An aspartate at the edge of a short helix, with other acidic residues close by and a leucine-rich strand just beyond, marks this site on a wax ester/triacylglycerol synthase domain-containing protein from Inhella sp. The binder is an antibody Fv. Structures and outcomes alike come from computation, not from an assay.

Target: MARHAMSSMDAAWLHMDGPAHPAVVNGLVLTAKPLDAEALGYVLRNRLLHFDRFRQRVVEPALGLGLPQWEDVEDIDLDDHLHLLALPHTPRSTAADRERALAHLVADIASQPLPRDRPLWQAHLIDRGRSGAAFMLRYHHCIGDGLAMMNVAGALFDPAAHSLRWGPPPPLAVAPAPAPVALGVGGVALPPPGGGAGERGMGGG

Starting design: VH: EVQLVESGGGLVQPGGSLRLSCAASGFDIRYASIHWVRQSPGKGLEWVARIQPVFKSTRYADSVKGRFTISADTSKNTAYLQMNSLRAEDTAIYYCSRTMAAGHNPLDYWGQGTLVTVSS VL: DIQMTQSPILLSASVGDRVTITCRASQDDNTYVAWYQQRTNGSPRLLIYSTSKLHSGVPSRFSGSRSGTDFTLTISSLQPEDIADYYCQQHKGYKITFGAGTKVEIK

Co-folded model of the target and the binder:
Amino acid sequence: MARHAMSSMDAAWLHMDGPAHPAVVNGLVLTAKPLDAEALGYVLRNRLLHFDRFRQRVVEPALGLGLPQWEDVEDIDLDDHLHLLALPHTPRSTAADRERALAHLVADIASQPLPRDRPLWQAHLIDRGRSGAAFMLRYHHCIGDGLAMMNVAGALFDPAAHSLRWGPPPPLAVAPAPAPVALGVGGVALPPPGGGAGERGMGGG
Amino acid sequence: EVQLVESGGGLVQPGGSLRLSCAASGFDIRYASIHWVRQSPGKGLEWVARIQPVFKSTRYADSVKGRFTISADTSKNTAYLQMNSLRAEDTAIYYCSRTMAAGHNPLDYWGQGTLVTVSS
Amino acid sequence: DIQMTQSPILLSASVGDRVTITCRASQDDNTYVAWYQQRTNGSPRLLIYSTSKLHSGVPSRFSGSRSGTDFTLTISSLQPEDIADYYCQQHKGYKITFGAGTKVEIK
């Protein structure tokens, strides 16, 4: 397994993570129609995992000497990263009931740290039945490249018909419903490939 | 409501095979990871295997790798555990369970269990 | 390699007592612990998830907490129906590990 140096900036984000300074970015997108889970998995595997940081885990140095490193993970198991959920529903559930259930689930997920024994991201696809779906993406600020996630989210919710590589074209080619929700807010940083997250690109670090 | 019902346990000789089934109702197994966990007097609770049926993502405990195969049929809402080359230490009650919807892999529903006895 | 050391193995207490069961993780790696109850001839039942969150339908006398690598299940006032075996559960990666169990009985 190959290892790569972590920049000092990324290491700072990694080590500053805590209740006072959460470094996990949470995004939430609601759709009007259900999403095909296999198609979403295919999109994540072929687009998100194209970017190195989503296939690399953090390894802390022995005896605390030196900076953490990025270690390649050769066999990413999507079940470790993409979680398929269904909201409970009954024939008597109102739209308000379903909205409250979703908010509770999202809040519960957003309150949790990311596991450190794997690449520092999670996704949740929440089936909402007739109300469509909710897609939640969580990643640690130290990953640094929000462009991959913006490309995935943007392509998935493009009003124009998606290519077949993105999922079943007719049901998934819907207009995006809401803006993503940022929770727990490290914010979206646009750092260069060795650091940060978001649209800023990765600095030379 | 949510139910998991195991079947297929029984008495088998060492080196033999059994196939366990876990029939799910009250939820669609596509929206869960399904686990097998076994319990014996000597080892307590021991996780055995997991599948996510949509991705067919499978994982196994080291003690069963190469001998056991987990699978699922989403059209029947059922998961399976194929157990080959059985040993006396595989004797246990086998439960199926699912991952809770809110996510750090707690197992929120369990079946009643099915007994597997591996004995001459 | 995560190991869960659960103690005590056997706990005898009177109805109304506050009882505690401890699981110790071998490493502090931002993990979460779940707690399960298993009554005689029953299947495991989830009590606590994410270290401290009470599962639906579980009496409020049950609580979970963490201090460092020590995770604790507390029953604030032991009831006769709480006679059972109790297990903690942790995971690292895809592997799930259970504690050895604690038998709780009424003395």
């Amino acid at each position: 397994m190959a290892r790569h140096a972590m920049s000092s900036m990324d290491a700072a984000w990694l080590h500053m993570d805590g209740p006072a300074h959460p470094a996990v970015v949470n995004g939430l997108v609601l759709t009007a129609k259900p999403l095909d889970a296999e198609a979403l998995g295919y999109v994540l595997r072929n687009r998100l995992l194209h970017f190195d940081r989503f296939r690399q885990r953090v390894v802390e140095p022995a005896l605390g000497l030196g900076l953490p490193q990025w270690e390649d993970v050769e066999d990413i198991d999507l079940d470790d990263h993409l979680h398929l959920l269904a909201l409970p529903h009954t024939p008597r559930s109102t739209a308000a009931d379903r909205e409250r259930a979703l908010a509770h689930l999202v809040a519960d997920i957003a309150s949790q740290p990311l596991p450190r024994d794997r690449p520092l991201w999670q996704a949740h696809l929440i089936d909402r039945g007739r109300s469509g779906a909710a897609f939640m993406l969580r990643y640690h600020h130290c990953i640094g490249d929000g462009l991959a996630m913006m490309n995935v989210a943007g392509a998935l919710f493009d009003p124009a018909a998606h290519s077949l590589r993105w999922g079943p074209p007719p049901p998934l080619a819907v207009a995006p419903a809401p803006a993503p929700v940022a929770l727990g807010v490290g914010g979206v940083a646009l750092p260069p490939p060795g650091g940060g997250a978001g649209e800023r690109g990765m600095g030379g670090g | 409501e949510v139910q998991l019902v195991e079947s297929g346990g029984g008495l088998v000789q060492p080196g033999g095979s059994l196939r366990l089934s876990c029939a799910a109702s009250g939820f669609d197994i596509r929206y869960a990871s399904i686990h097998w966990v076994r319990q014996s007097p000597g080892k307590g609770l021991e996780w055995v295997a997991r599948i996510q049926p949509v991705f067919k993502s499978t994982r196994y405990a080291d003690s069963v790798k190469g001998r056991f195969t987990i699978s699922a049929d989403t059209s029947k809402n059922t998961a399976y555990l194929q157990m080959n080359s059985l040993r006396a230490e595989d004797t246990a009650i086998y439960y199926c369970s699912r991952t809770m919807a809110a996510g750090h892999n707690p197992l929120d529903y369990w079946g009643q269990g099915t007994l597997v006895t591996v004995s001459s | 390699d995560i190991q869960m050391t659960q103690s005590p193995i056997l706990l005898s207490a009177s109805v109304g007592d506050r009882v505690t069961i401890t699981c110790r993780a071998s490493q502090d790696d931002n993990t979460y612990v779940a707690w399960y109850q298993q009554r005689t001839n029953g299947s495991p039942r989830l009590l606590i998830y994410s270290t401290s969150k009470l599962h639906s339908g579980v009496p409020s006398r049950f609580s979970g907490s963490r201090s460092g690598t020590d995770f604790t299940l507390t029953i604030s006032s032991l009831q006769p129906e709480d006679i059972a075996d109790y297990y903690c559960q942790q995971h690292k990666g895809y592997k799930i590990t259970f504690g050895a169990g604690t038998k709780v009985e009424i003395k």

Numbering runs sequentially along each chain. Binder residues are marked HC (heavy chain) or LC (light chain), and unmarked residues are the target's.

That aspartate is D79. Initially, HC S33 and HC R50 engage it, while HC Y31, HC V54 and HC F55 cover the strand around L84. Each variant is built on the incumbent, the best design so far.

## Variant 1

HC S33→F replaces a CDR-H1 serine that hydrogen-bonds to D79. Once it is made, the predicted interaction is strengthened, and this variant becomes the incumbent.

The ring rests against D79 and the binder shifts. HC F55 gains contact with A37 and E38, while HC R50 loses its salt bridge to D80. The added packing probably outweighs the lost polar contacts.

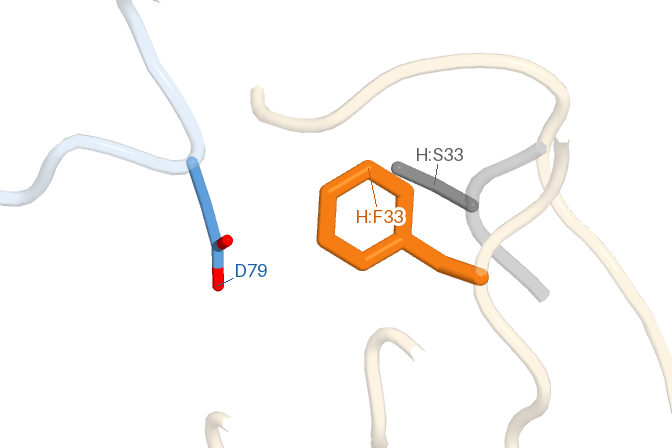
HC S33→F beside D79, with the old side chain gray, the new one orange and target residues blue. The close-ups each come from a single predicted structure, whose polar contacts are dashed; the text counts only contacts that most of the models share.

## Variant 2

HC V54→G removes a CDR-H2 side chain that sits against L84. The predicted outcome is a much less stable complex.

Glycine only grazes A37, E38 and L84, and a new salt bridge from HC K56 to E38 does not compensate. Lost hydrophobic cover and a more flexible loop are likely causes.

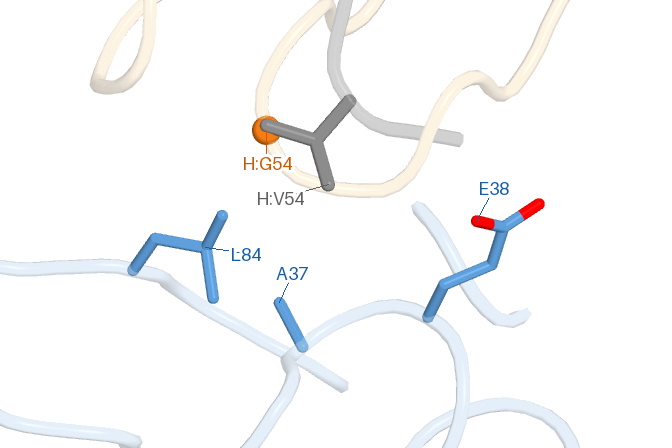
HC V54→G with A37, E38 and L84.

## Variant 3

HC R50→K and HC V54→L alter CDR-H2, where the arginine forms salt bridges with D77 and D79 and the valine touches L84. The pair is predicted to be strongly unfavorable.

No reliable binding arrangement emerges. Both mutations keep the chemistry but change the shape, and either could be responsible.

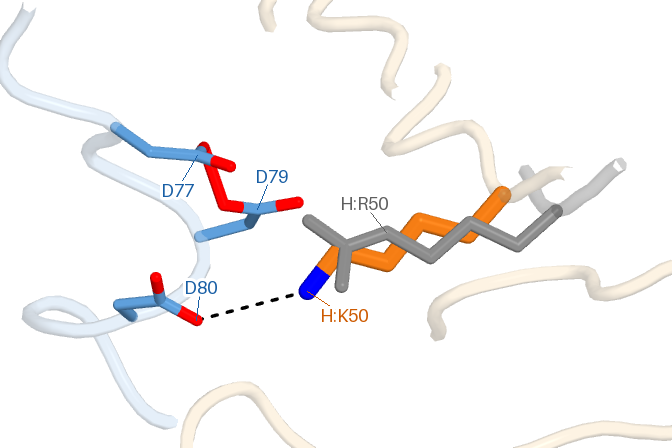
HC R50→K with D77, D79 and D80.

## Variant 4

HC F55→K replaces a ring lying against A37, E38, L82 and L84, and HC S57→H replaces a serine now hydrogen-bonded to D79. Together they yield a far looser predicted binder.

The lysine forms a salt bridge with D79, bonds to the L82 backbone and touches L84, while the histidine keeps the bond to D79. These polar contacts may be poor payment for the ring's broad packing, though neither mutation is tested alone.

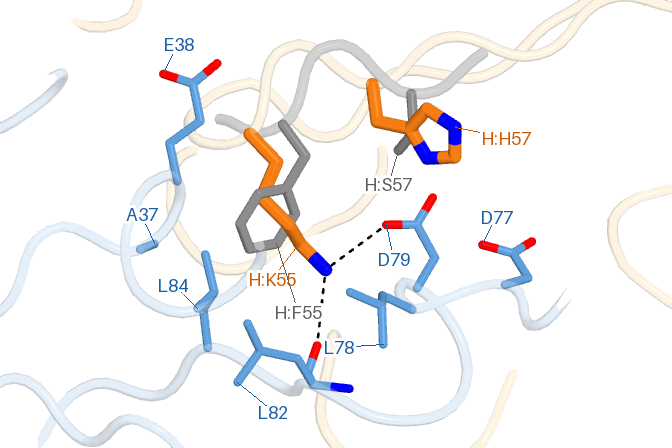
HC F55→K and HC S57→H with A37, E38, D79, L82 and L84.

## Variant 5

HC R30→K, HC F33→Y and HC H104→S change residues that respectively brush L84, rest on D79 and hydrogen-bond to R118. Once they are made, the modelled interaction is badly undermined.

The binder's placement is uncertain. Crowding by the added hydroxyl or loss of the R118 bond could contribute.

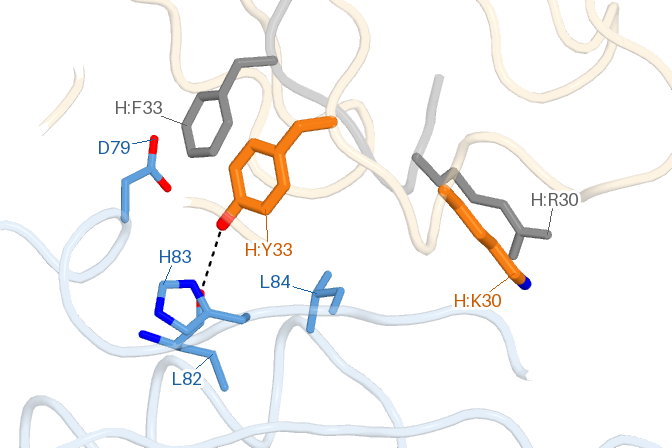
HC F33→Y and HC R30→K with D79, L82, H83 and L84.

## Variant 6

HC Y31→K replaces a ring that covers L84, L85 and A86 and hydrogen-bonds to D127. It comes with HC R59→G, at a salt bridge to D77, and HC A102→Q, marginally touching D79 and D80. The computed outcome is severe destabilization.

No dependable structure results, plausibly because the strand packing and the salt bridge are given up together.

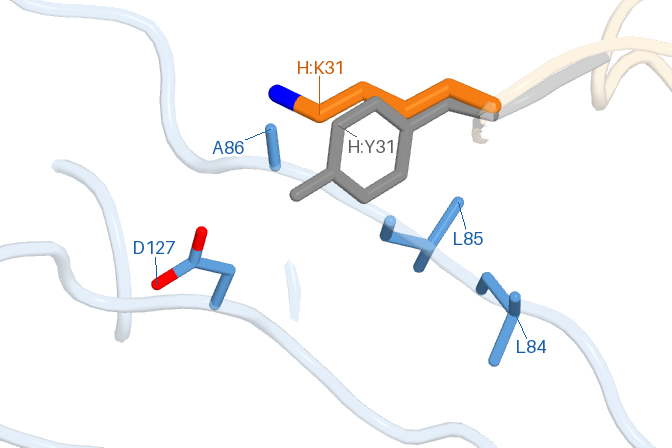
HC Y31→K with L84, L85, A86 and D127, the variant overlaid on the earlier design's pose.

## Variant 7

HC R30→N and HC A101→P alter residues in faint contact with L84 and H83, respectively, while HC F55→V replaces the ring between A37 and L84. The prediction is strongly unfavorable.

The binder has no well-defined position. Valine may be too short to span that surface, or proline may distort CDR-H3.

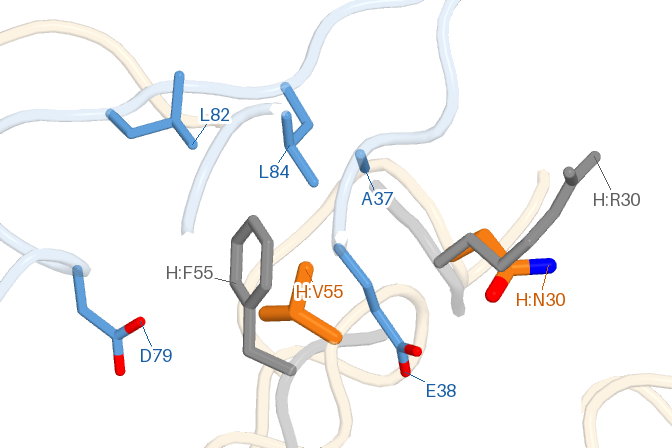
HC F55→V and HC R30→N with A37, E38, D79, L82 and L84.

## Variant 8

HC R30→T, HC F33→L and HC R59→F change the light touch on L84, the ring on D79 and the salt bridge to D77. Applied together, they yield much weaker predicted binding.

The modelled arrangement is unreliable. Phenylalanine cannot balance the charge of D77, but the blame cannot be assigned to one mutation.

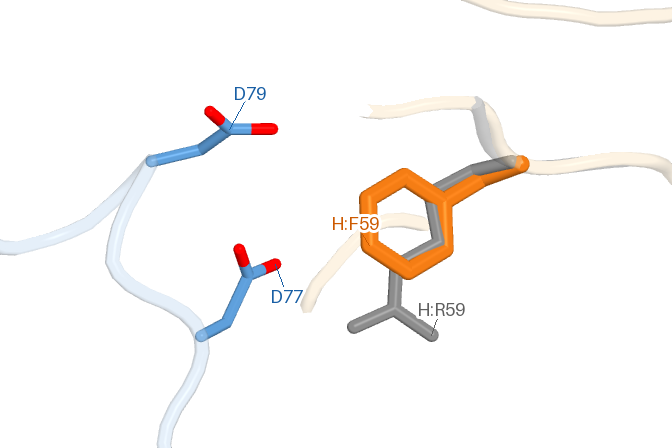
HC R59→F with D77 and D79, the variant overlaid on the earlier design's pose.

## Variant 9

HC Y31→T and HC V54→I alter side chains covering the L84 strand, and HC R50→D replaces the arginine paired with D77 and D79. With these made, the predicted interaction is greatly weakened.

No trustworthy complex emerges. An aspartate facing aspartates should be repelled, and threonine offers less surface than a ring.

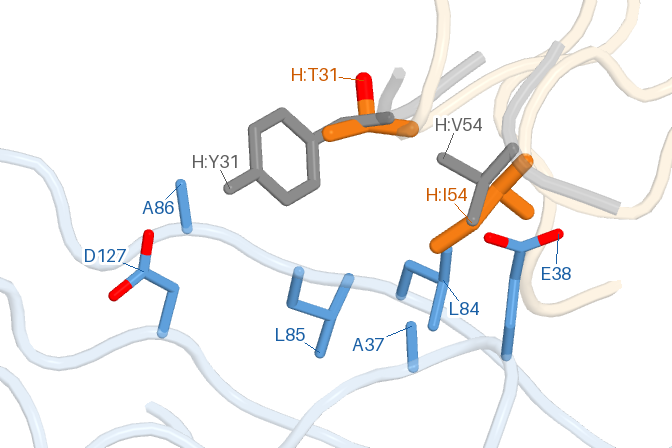
HC Y31→T and HC V54→I with L84, L85, A86 and D127, the variant overlaid on the earlier design's pose.

## Variant 10

HC M100→E, HC G103→N and HC H104→D all fall in CDR-H3. The methionine has no consistent target contact, the glycine skims D80 and the histidine hydrogen-bonds to R118. The predicted outcome is a more stable complex, and all three carry forward in the new incumbent.

The binder shifts, with HC N103 hydrogen-bonding to D80 and HC D104 forming a salt bridge with R118. HC E100 still has no lasting contact. Better polar matching probably explains the shared gain.

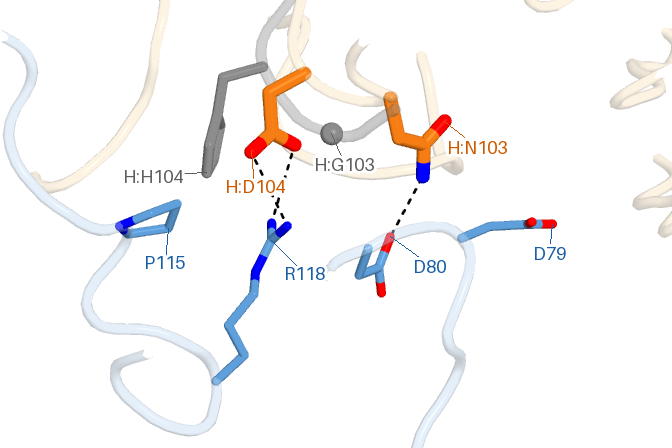
HC G103→N and HC H104→D with D79, D80, P115 and R118, the old binder overlaid on the new pose.

## Variant 11

HC V54→A and HC A101→I change residues now against L84 and L85, respectively, and LC Y32→F changes one that grazes P113 and P115. The combination is computed to be highly unfavorable.

The binder cannot be placed with confidence. Lost cover on L84 or a branched side chain too near the strand might contribute.

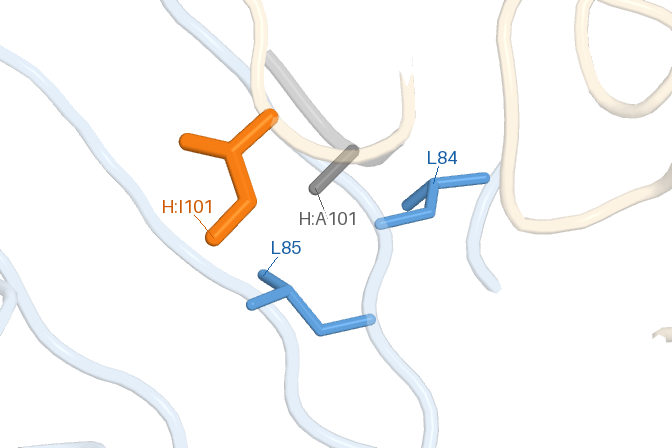
HC A101→I with L84 and L85, the variant overlaid on the earlier design's pose.

## Variant 12

HC Y31→F removes the hydroxyl bonded to D127 from the ring covering the strand. HC Q52→N shortens a CDR-H2 residue that scarcely reaches D79 and L84. They yield a tighter predicted binder, which becomes the incumbent.

HC F31 keeps the packing without the hydrogen bond, and HC N52 bonds to D79. The binder shifts, forming backbone-to-backbone hydrogen bonds from HC A101 to L84 and from HC N103 to D79. HC F55 trades L84 for G41, and HC R50 releases D77. The pair probably lets CDR-H3 seat more closely.

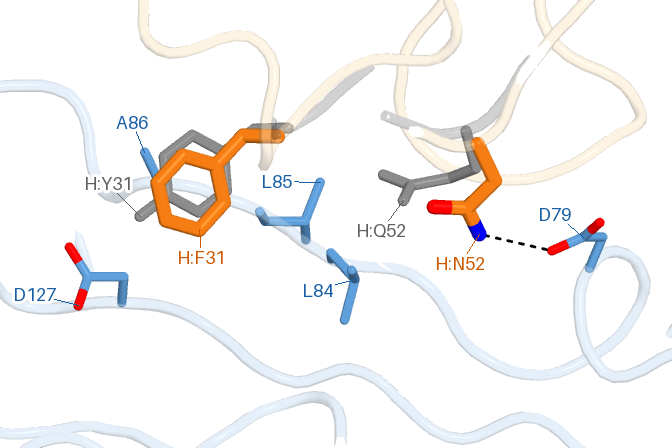
HC Y31→F and HC Q52→N with D79, L84, L85, A86 and D127.

## Variant 13

HC V54→A trims the contact with L84, and HC F55→L replaces the ring against A37, E38, G41 and L82. HC N103→G removes an asparagine bonded to D79 and D80. Once they are made, the predicted interaction is weakened.

The alanine still touches L84, and the leucine meets A37, L78 and L82. HC G103 disengages, however, and HC A101 loses its backbone bond. A loosened CDR-H3 may outweigh the salt bridges gained by HC R30 and HC R50.

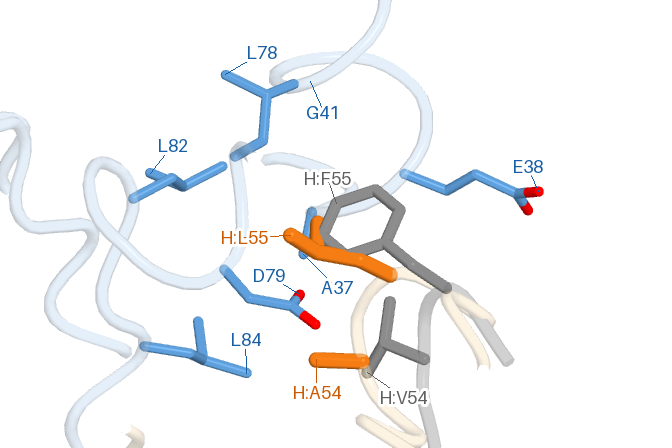
HC F55→L and HC V54→A with A37, E38, G41, L78, L82 and L84.

## Variant 14

HC F33→L changes the ring on D79, HC A101→G the residue seated against L84, and LC G93→D a CDR-L3 glycine brushing R118. The modelled outcome is a far less stable complex.

HC L33 hardly reaches D79, HC G101 loses the hold on L84, and LC D93 lies near the like-charged D80. LC K92 also loses its salt bridge to D117. These losses probably add up.

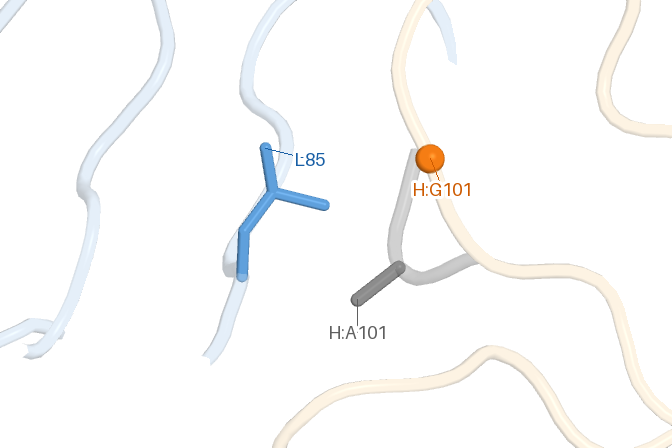
HC A101→G with L85, the old binder overlaid on the new pose.

## Variant 15

HC R50→K changes the arginine paired with D79, and HC A101→Q enlarges the alanine bonded to the L84 backbone. The predicted effect is about neutral, so the incumbent stays.

The lysine only skims D79, and HC N103 loses its backbone bond there. The glutamine, however, lies against H83 and L84 and bonds to the L84 backbone, so gains and losses may cancel.

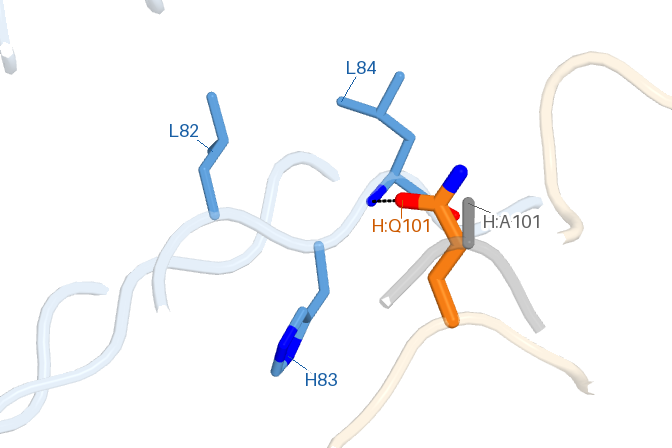
HC A101→Q with L82, H83 and L84.

## The final design

The best design is variant 12, carrying HC Y31→F, HC S33→F, HC Q52→N, HC M100→E, HC G103→N and HC H104→D. Its interface is confidently modelled, and its predicted binding is far better than the starting design's.

Final design: VH: EVQLVESGGGLVQPGGSLRLSCAASGFDIRFAFIHWVRQSPGKGLEWVARINPVFKSTRYADSVKGRFTISADTSKNTAYLQMNSLRAEDTAIYYCSRTEAANDNPLDYWGQGTLVTVSS VL: DIQMTQSPILLSASVGDRVTITCRASQDDNTYVAWYQQRTNGSPRLLIYSTSKLHSGVPSRFSGSRSGTDFTLTISSLQPEDIADYYCQQHKGYKITFGAGTKVEIK

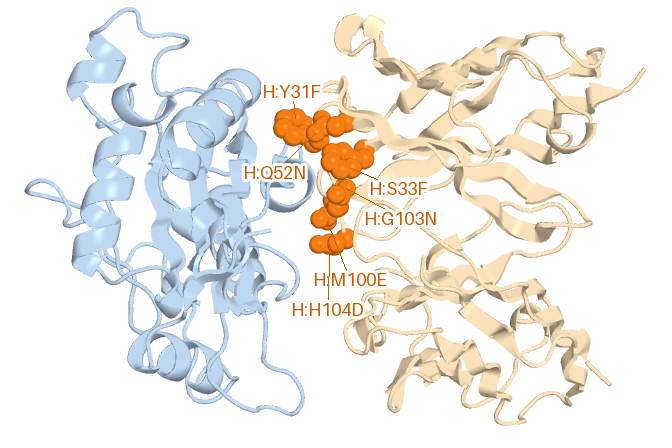
The final complex, with the target pale blue, the binder pale orange and side chains changed from the start as orange spheres.

The predictions favor surrounding D79 with a phenylalanine at HC 33, an arginine at HC 50 and small hydrogen-bonding residues at HC 52 and HC 57. The strand and neighboring helix suit hydrophobic cover from HC F31, HC V54 and HC F55. In CDR-H3, HC A101 bonds to the strand's backbone and HC N103 bonds to D79 and D80. Opposite charges complete the interface: HC R59 with D77, HC D104 with R118 and LC K92 with D117.

The predictions argue most directly against glycine at HC 54. Evidence from combined mutations also cautions against giving up the aromatic rings, stripping side chains from CDR-H3, or placing acids by the aspartate cluster without a positive partner such as R118.